Interviewer: The target is an AraC effector-binding domain-containing protein from Chitinophagaceae.

Target sequence: MNIKTYPPLTVLSSIHQTTIAELQKFGPVMAELYAEAGRKSFINGPLHWIYYGMDGNPDTVFTLEIAIPVRKAFLSSRFRVKELDFFKAITFPHEGPWEQLPGSHAQIMERLAENHIPVTNECREVFLNINFAEPEKNMTEIQIGVSPGKTQNRPNARKRLLPVYI

Starting minibinder: SQKEKILEILEKLKELAKERGFNPLANAFEFAYFFVKKNPLDEFVKVVAYGFALYLGAYDKEGRKLFEELVKVIKE

Folding the sequences together gives this model.
């Protein structure tokens, strides 16, 4: 297993509180993000879906950040242009339909627990290749955070989302 | 139909982006194609179809031609 540190990224982003069941409703948000990034002619990398506090439980409300890398910062009245911080993660490729991503996440978390690797509450899906006509050719990079950020203002720090092995 | 013409141009834009090595842009055209196909052709959907073609057209002669073709079809 390779630990990698991803450099900071300038992104156009939108942040939401949601559940797993509601994830499909963000298609219009993605379209609007792409439209704004396209109007500025600055797209600089693949689409990111960033999850903070997702634990696989359908009742859990977690934070979703949908982000498109951009070459330069610019003003947006509709979205936030920001810099994502350094991200230390273990990276796993996923080739195939997005419907299989939950199963891949479960297998990864079990494997990390077996290897005693503590994980943070942040994970990212980086959509390297998107093919709606042939979903088997989708290439998604799953990045599981392994360097805990500073956990301030968490009244139940012992109850933060934890690796399966705990 | 107007929608079918837009979808054809989006496919050409996707393939051109792939040929140029612009995978993030090719993915954006793939998404735009899907979104146009699955939704009524309103002003928002047209903005999605239009927004990425300008980027490719700014730096590529063939991309410029496809962008101009798309603009004509959208204005029909």
């Amino acid at each position: 297993m390779n630990i990698k540190t991803y450099p900071p990224l300038t992104v156009l982003s939108s942040i939401h509180q949601t559940t797993i069941a509601e994830l499909q409703k963000f298609g219009p948000v993605m379209a609007e993000l792409y439209a704004e990034a396209g109007r500025k002619s600055f797209i600089n990398g693949p689409l990111h879906w960033i999850y903070y506090g997702m634990d696989g439980n359908p009742d859990t409300v977690f934070t979703l950040e949908i982000a498109i890398p951009v070459r330069k910062a610019f003003l947006s009245s509709r979205f936030r242009v920001k810099e994502l911080d350094f991200f230390k993660a273990i990276t796993f490729p996923h080739e195939g339909p997005w419907e299989q991503l939950p199963g891949s996440h479960a297998q990864i978390m079990e494997r990390l627990a077996e290897n005693h690797i503590p994980v943070t509450n942040e994970c990212r899906e980086v959509f390297l290749n998107i093919n709606f006509a042939e979903p088997e050719k989708n290439m998604t990079e799953i990045q599981i955070g392994v360097s805990p950020g500073k956990t301030q203002n968490r009244p139940n720090a012992r109850k933060r989302l934890l690796p399966v092995y705990i | 139909s107007q929608k079918e013409k837009i979808l054809e141009i989006l496919e050409k834009l996707k393939e051109l982006a792939k040929e140029r090595g612009f995978n993030p842009l090719a993915n954006a055209f793939e998404f735009a194609y899907f979104f146009v196909k699955k939704n009524p052709l309103d002003e928002f959907v047209k903005v999605v179809a239009y927004g990425f073609a300008l980027y490719l057209g700014a730096y590529d002669k063939e991309g410029r031609k496809l962008f101009e073709e798309l603009v004509k079809v959208i204005k029909e």

Designer: All structures and effects discussed here come from computation, not from experiment.

Interviewer: What does F34W do in the binder's second helix?

Designer: It ranks better and becomes the working design. Tryptophan rests against the target's F132, just as phenylalanine does, so the gain may come from a somewhat different fit against the same partner.

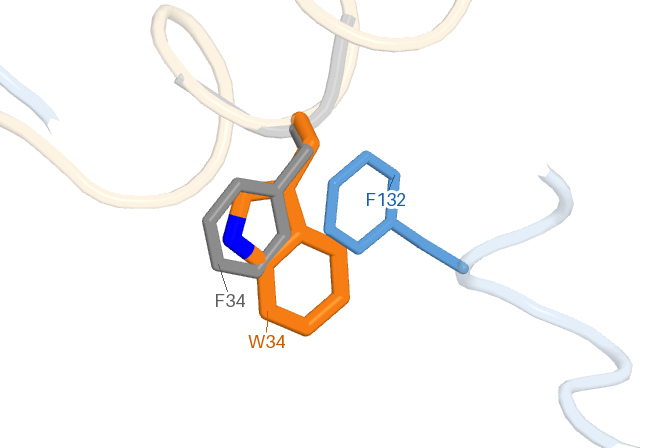
F34W beside target F132, with the old side chain gray, the new one orange and the target blue. Here and below, any dashes link polar atoms that lie close in one sampled model; the text counts only contacts that most of the models share.

Interviewer: And P24S, near the start of that helix?

Designer: The calculation strongly disfavors it, so proline stays. The binder's P24 lies against target G45, whereas the serine variant has no reliably predicted placement, leaving no new contacts to interpret.

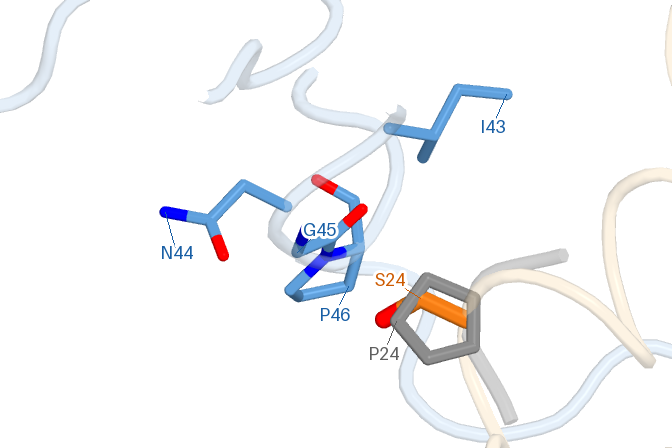
P24S with target residues I43, N44, G45 and P46.

Interviewer: What about E30W together with F31Y?

Designer: That pair ranks far worse and is dropped. Binder E30 lies along target I130 to F132 and hydrogen-bonds to the F132 backbone, while binder F31 nestles among target G27, M30, A31, Y34 and F132. Larger side chains may not fit, but the variant's pose is too uncertain to tell.

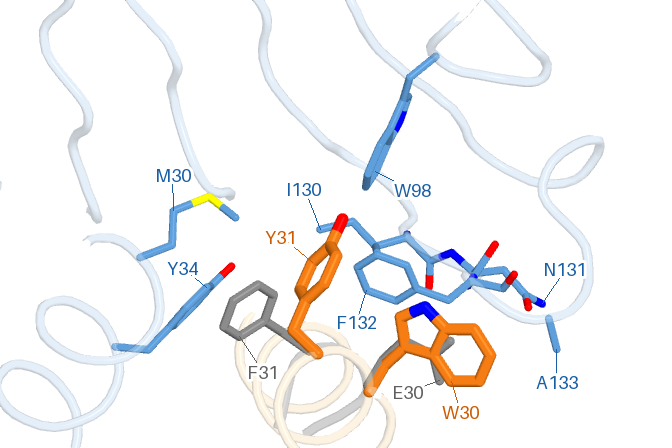
E30W and F31Y laid onto the earlier design's pose, near target M30, Y34, I130 and F132.

Interviewer: How does Y55N fare, in the binder's third helix?

Designer: It is expected to enhance affinity greatly, and it carries forward. Tyrosine leans on target G38, S41 and F42. Asparagine hydrogen-bonds to the backbone of G38, S41 and I43 while still touching F42. A short amide probably suits the exposed backbone where this target helix gives way to a loop.

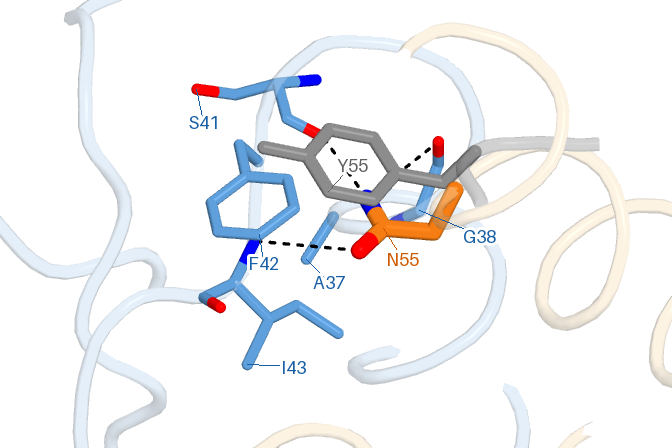
Y55N among target G38, S41, F42 and I43.

Interviewer: One turn back along that helix, what happens with G51V?

Designer: It ranks far worse, and glycine remains. Glycine only grazes target A35, G38 and R39. Valine presses against them, but binder L54 loses its contact with R39. The helices seem to approach too closely here to accommodate a branched side chain.

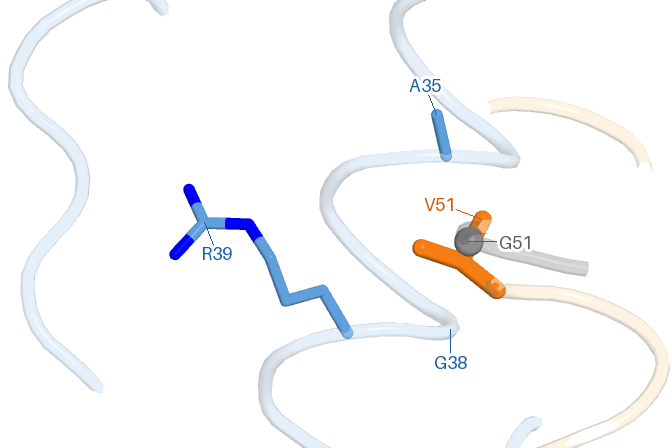
G51V opposite target A35, G38 and R39.

Interviewer: Suppose P24T is combined with G51I?

Designer: A large reduction in affinity is expected, so neither is kept. In the working design, proline touches target N44 and G45, and glycine skims the target helix. The variant cannot be placed with confidence. Crowding by isoleucine would agree with the valine result, though threonine may contribute.

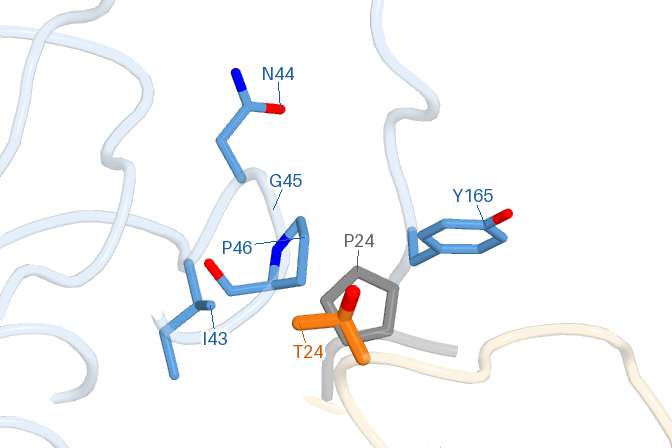
P24T near target I43, N44, G45 and P46.

Interviewer: What comes of P24H with N55W?

Designer: This variant is heavily disfavored and set aside. Histidine touches target G45 and P46 instead of N44 and G45. Tryptophan retains only target F42, giving up asparagine's backbone hydrogen bonds, and binder F22 and L25 lose contact with that loop. Those losses plausibly matter, but the substitutions cannot be judged separately.

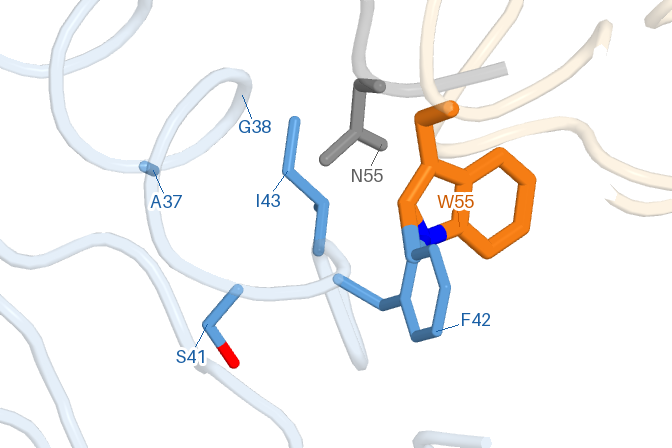
N55W with target G38, S41, F42 and I43.

Interviewer: How about N27D and E30V, in the second helix?

Designer: They rank far worse, leaving the working design unchanged. Binder N27 hydrogen-bonds to the backbone of target L128 and I130, and binder E30 to that of F132. No dependable pose emerges for the variant. Aspartate lacks the amide's hydrogen-bond donor and valine's side chain is nonpolar, so lost hydrogen bonding is a reasonable guess.

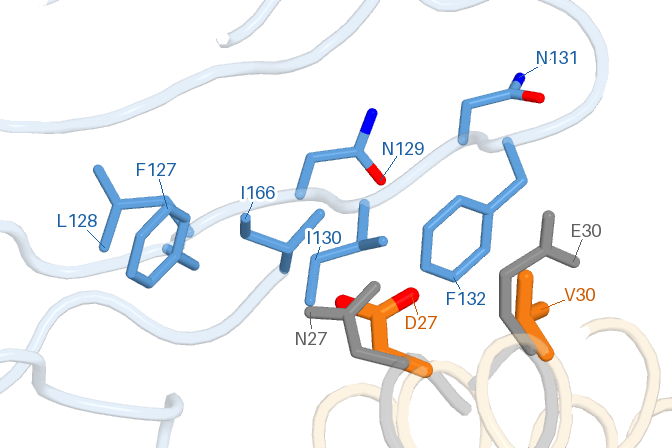
N27D and E30V along target F127 to F132.

Interviewer: What do W34H and A58K do together?

Designer: The calculation favors them, and both join the working design. Histidine keeps tryptophan's contact with target F132 but not with A133. Where alanine has no consistent partner, lysine hydrogen-bonds to the backbone of target G38, R39 and S41. Its positive charge may suit the carbonyls at this helix end, although its share of the gain is unknown.

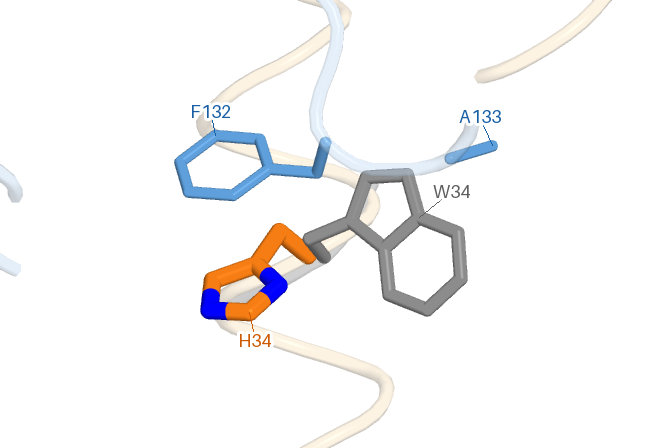
W34H next to target F132 and A133.

Interviewer: And F31V with H34N?

Designer: These are expected to reduce affinity and are not retained. Asparagine touches target F132 as histidine does. Valine keeps target M30 and Y34 and adds I130, but loses G27, A31 and F132. It may be too small to fill the space that phenylalanine occupies.

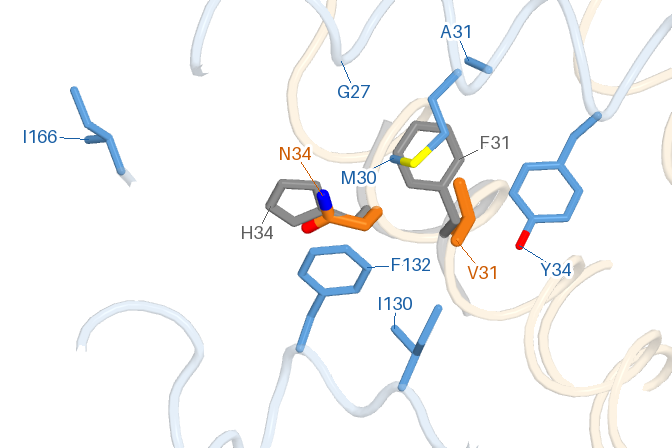
F31V and H34N with target M30, A31, Y34, I130 and F132.

Interviewer: Where does N27Q plus F31T rank?

Designer: Far worse than the working design, which stands. Glutamine touches target I130 without asparagine's backbone hydrogen bonds, and threonine reaches only target Y34 out of phenylalanine's broad patch. The pair appears to weaken polar and hydrophobic anchoring at once.

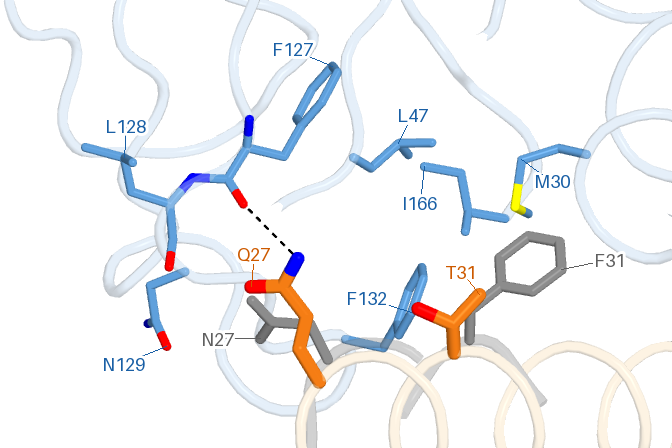
N27Q and F31T near target M30, L128, N129 and F132.

Interviewer: What if P24T accompanies N27V?

Designer: The calculation disfavors that by a wide margin, and both are discarded. Threonine trades proline's contact with target N44 for P46, keeping G45. Valine still meets target I130, but its side chain cannot hydrogen-bond to the backbone, which is probably part of the cost.

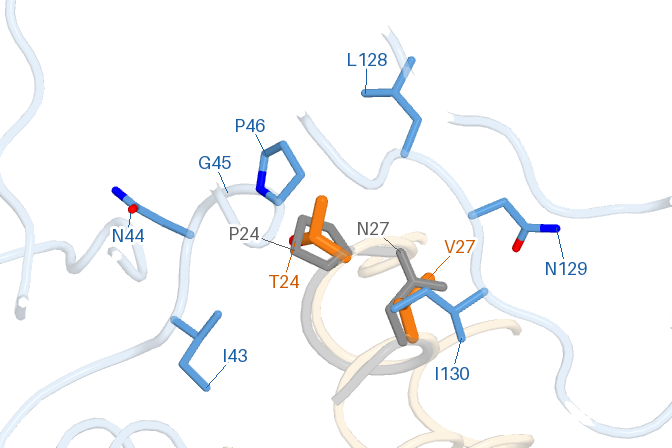
P24T and N27V beside target N44 to P46 and L128 to I130.

Interviewer: On the third helix, what about V47D and Y59E?

Designer: Affinity is expected to improve, so both carry forward. Valine hardly reaches target R39, whereas aspartate forms a salt bridge with it. Glutamate preserves tyrosine's contact with target F42 and adds a salt bridge to R71. Charge pairing is a likely explanation, with neither substitution isolated.

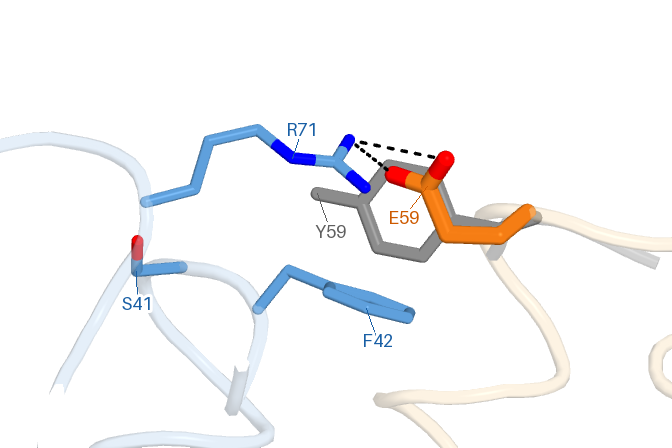
Y59E with target S41, F42 and R71.

Interviewer: How do L25Y and F35L fare?

Designer: They rank far worse and are left out. Tyrosine keeps leucine's contacts with target F42 and I43 and adds a hydrogen bond to the I43 backbone. However, binder F35 sits on target P28 and A31, and its replacement finds no lasting partner. Binder F22 also loses target F42. The lost packing may outweigh what is gained.

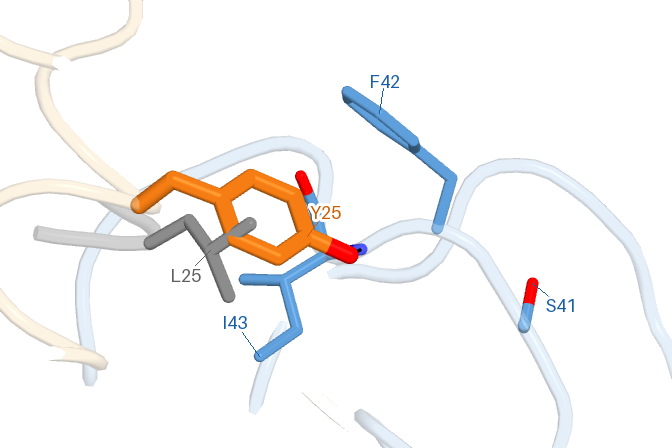
L25Y beside target S41, F42 and I43.

Interviewer: What does P24S do in the current working design?

Designer: It ranks about the same, and proline is retained. Serine gives up target N44 but touches G45 and hydrogen-bonds to its backbone, perhaps an even exchange. Given its large penalty earlier, the effect seems to depend on context, with contacts gained elsewhere possibly steadying the complex.

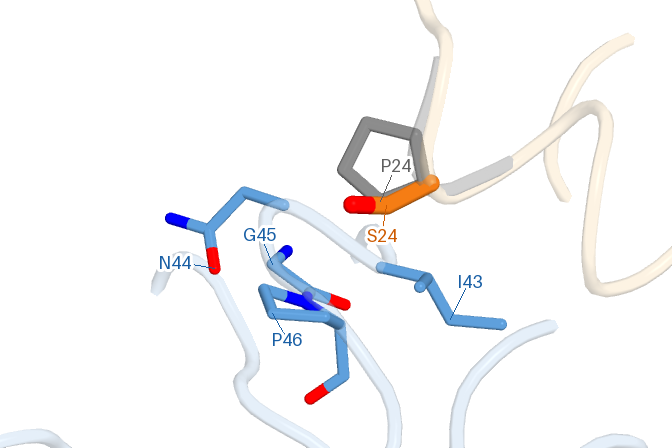
P24S alongside target I43 to P46.

Interviewer: And H34Q combined with N55Y?

Designer: That is expected to reduce affinity sharply, so neither stays. Glutamine maintains histidine's contact with target F132. Asparagine fits closely against target G38, F42 and I43, while tyrosine merely brushes the area, and binder K58 loses its hydrogen bond to target R39. This agrees with the earlier preference for asparagine over tyrosine.

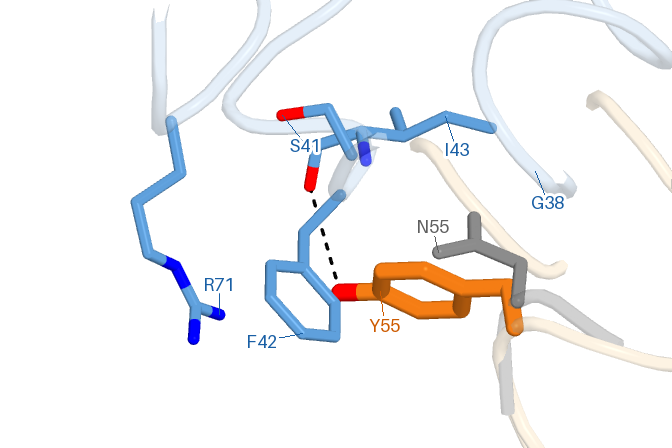
N55Y near target G38, S41, F42, I43 and R71.

Interviewer: What is the effect of Y50E with F52I?

Designer: The pair is favored by the calculation and adopted. Tyrosine has no stable target contact, but glutamate forms a salt bridge with target R39. Isoleucine takes over phenylalanine's contact with target Y34, and binder L25 loses target I43. The extra charge pairing could account for the gain, though isoleucine may also help.

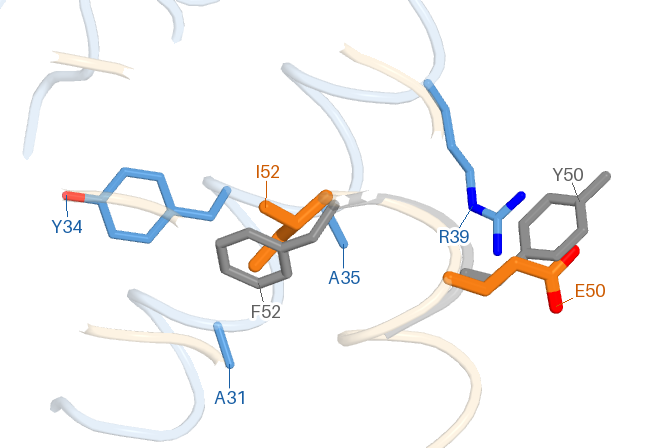
Y50E and F52I with target A31, Y34, A35 and R39.

Interviewer: Which design ranks best overall?

Designer: The one carrying F34H, V47D, Y50E, F52I, Y55N, A58K and Y59E. It ranks far better than the start, and its interface is predicted with confidence.

Its sequence: SQKEKILEILEKLKELAKERGFNPLANAFEFAYHFVKKNPLDEFVKDVAEGIALNLGKEDKEGRKLFEELVKVIKE

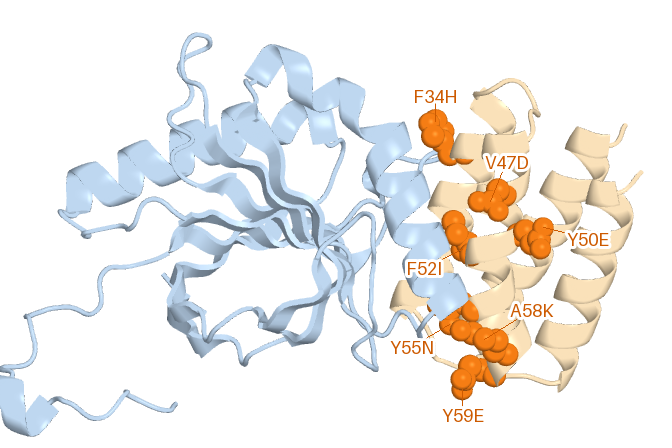
The whole final complex, with the target pale blue, the binder pale orange and side chains that differ from the start as orange spheres.

Interviewer: What does this target want from a binder?

Designer: On the binder's second helix, the predictions favor N27 and E30 for hydrogen bonds to the target backbone from L128 to F132. They also favor aromatic packing, with binder F31 against target M30, A31, Y34 and F132, and binder F35 against target P28 and A31. Binder position 34 accepts tryptophan or histidine beside target F132. Much of this rests on paired substitutions, so individual contributions remain uncertain.

On the third helix, the clearest predicted preferences are glycine at 51, where the target comes close, and asparagine at 55, whose small amide reaches the target backbone. Around them, the favored designs place lysine at 58 by the end of the target helix, acidic side chains at 47 and 50 facing target R39, and glutamate at 59 facing target R71.

The predictions disfavor variants with branched side chains at binder position 51, large aromatics at 55, small residues at 31, or replacements for N27 and E30. Proline is the safer choice at 24, since serine matches it only in a design with more contacts elsewhere.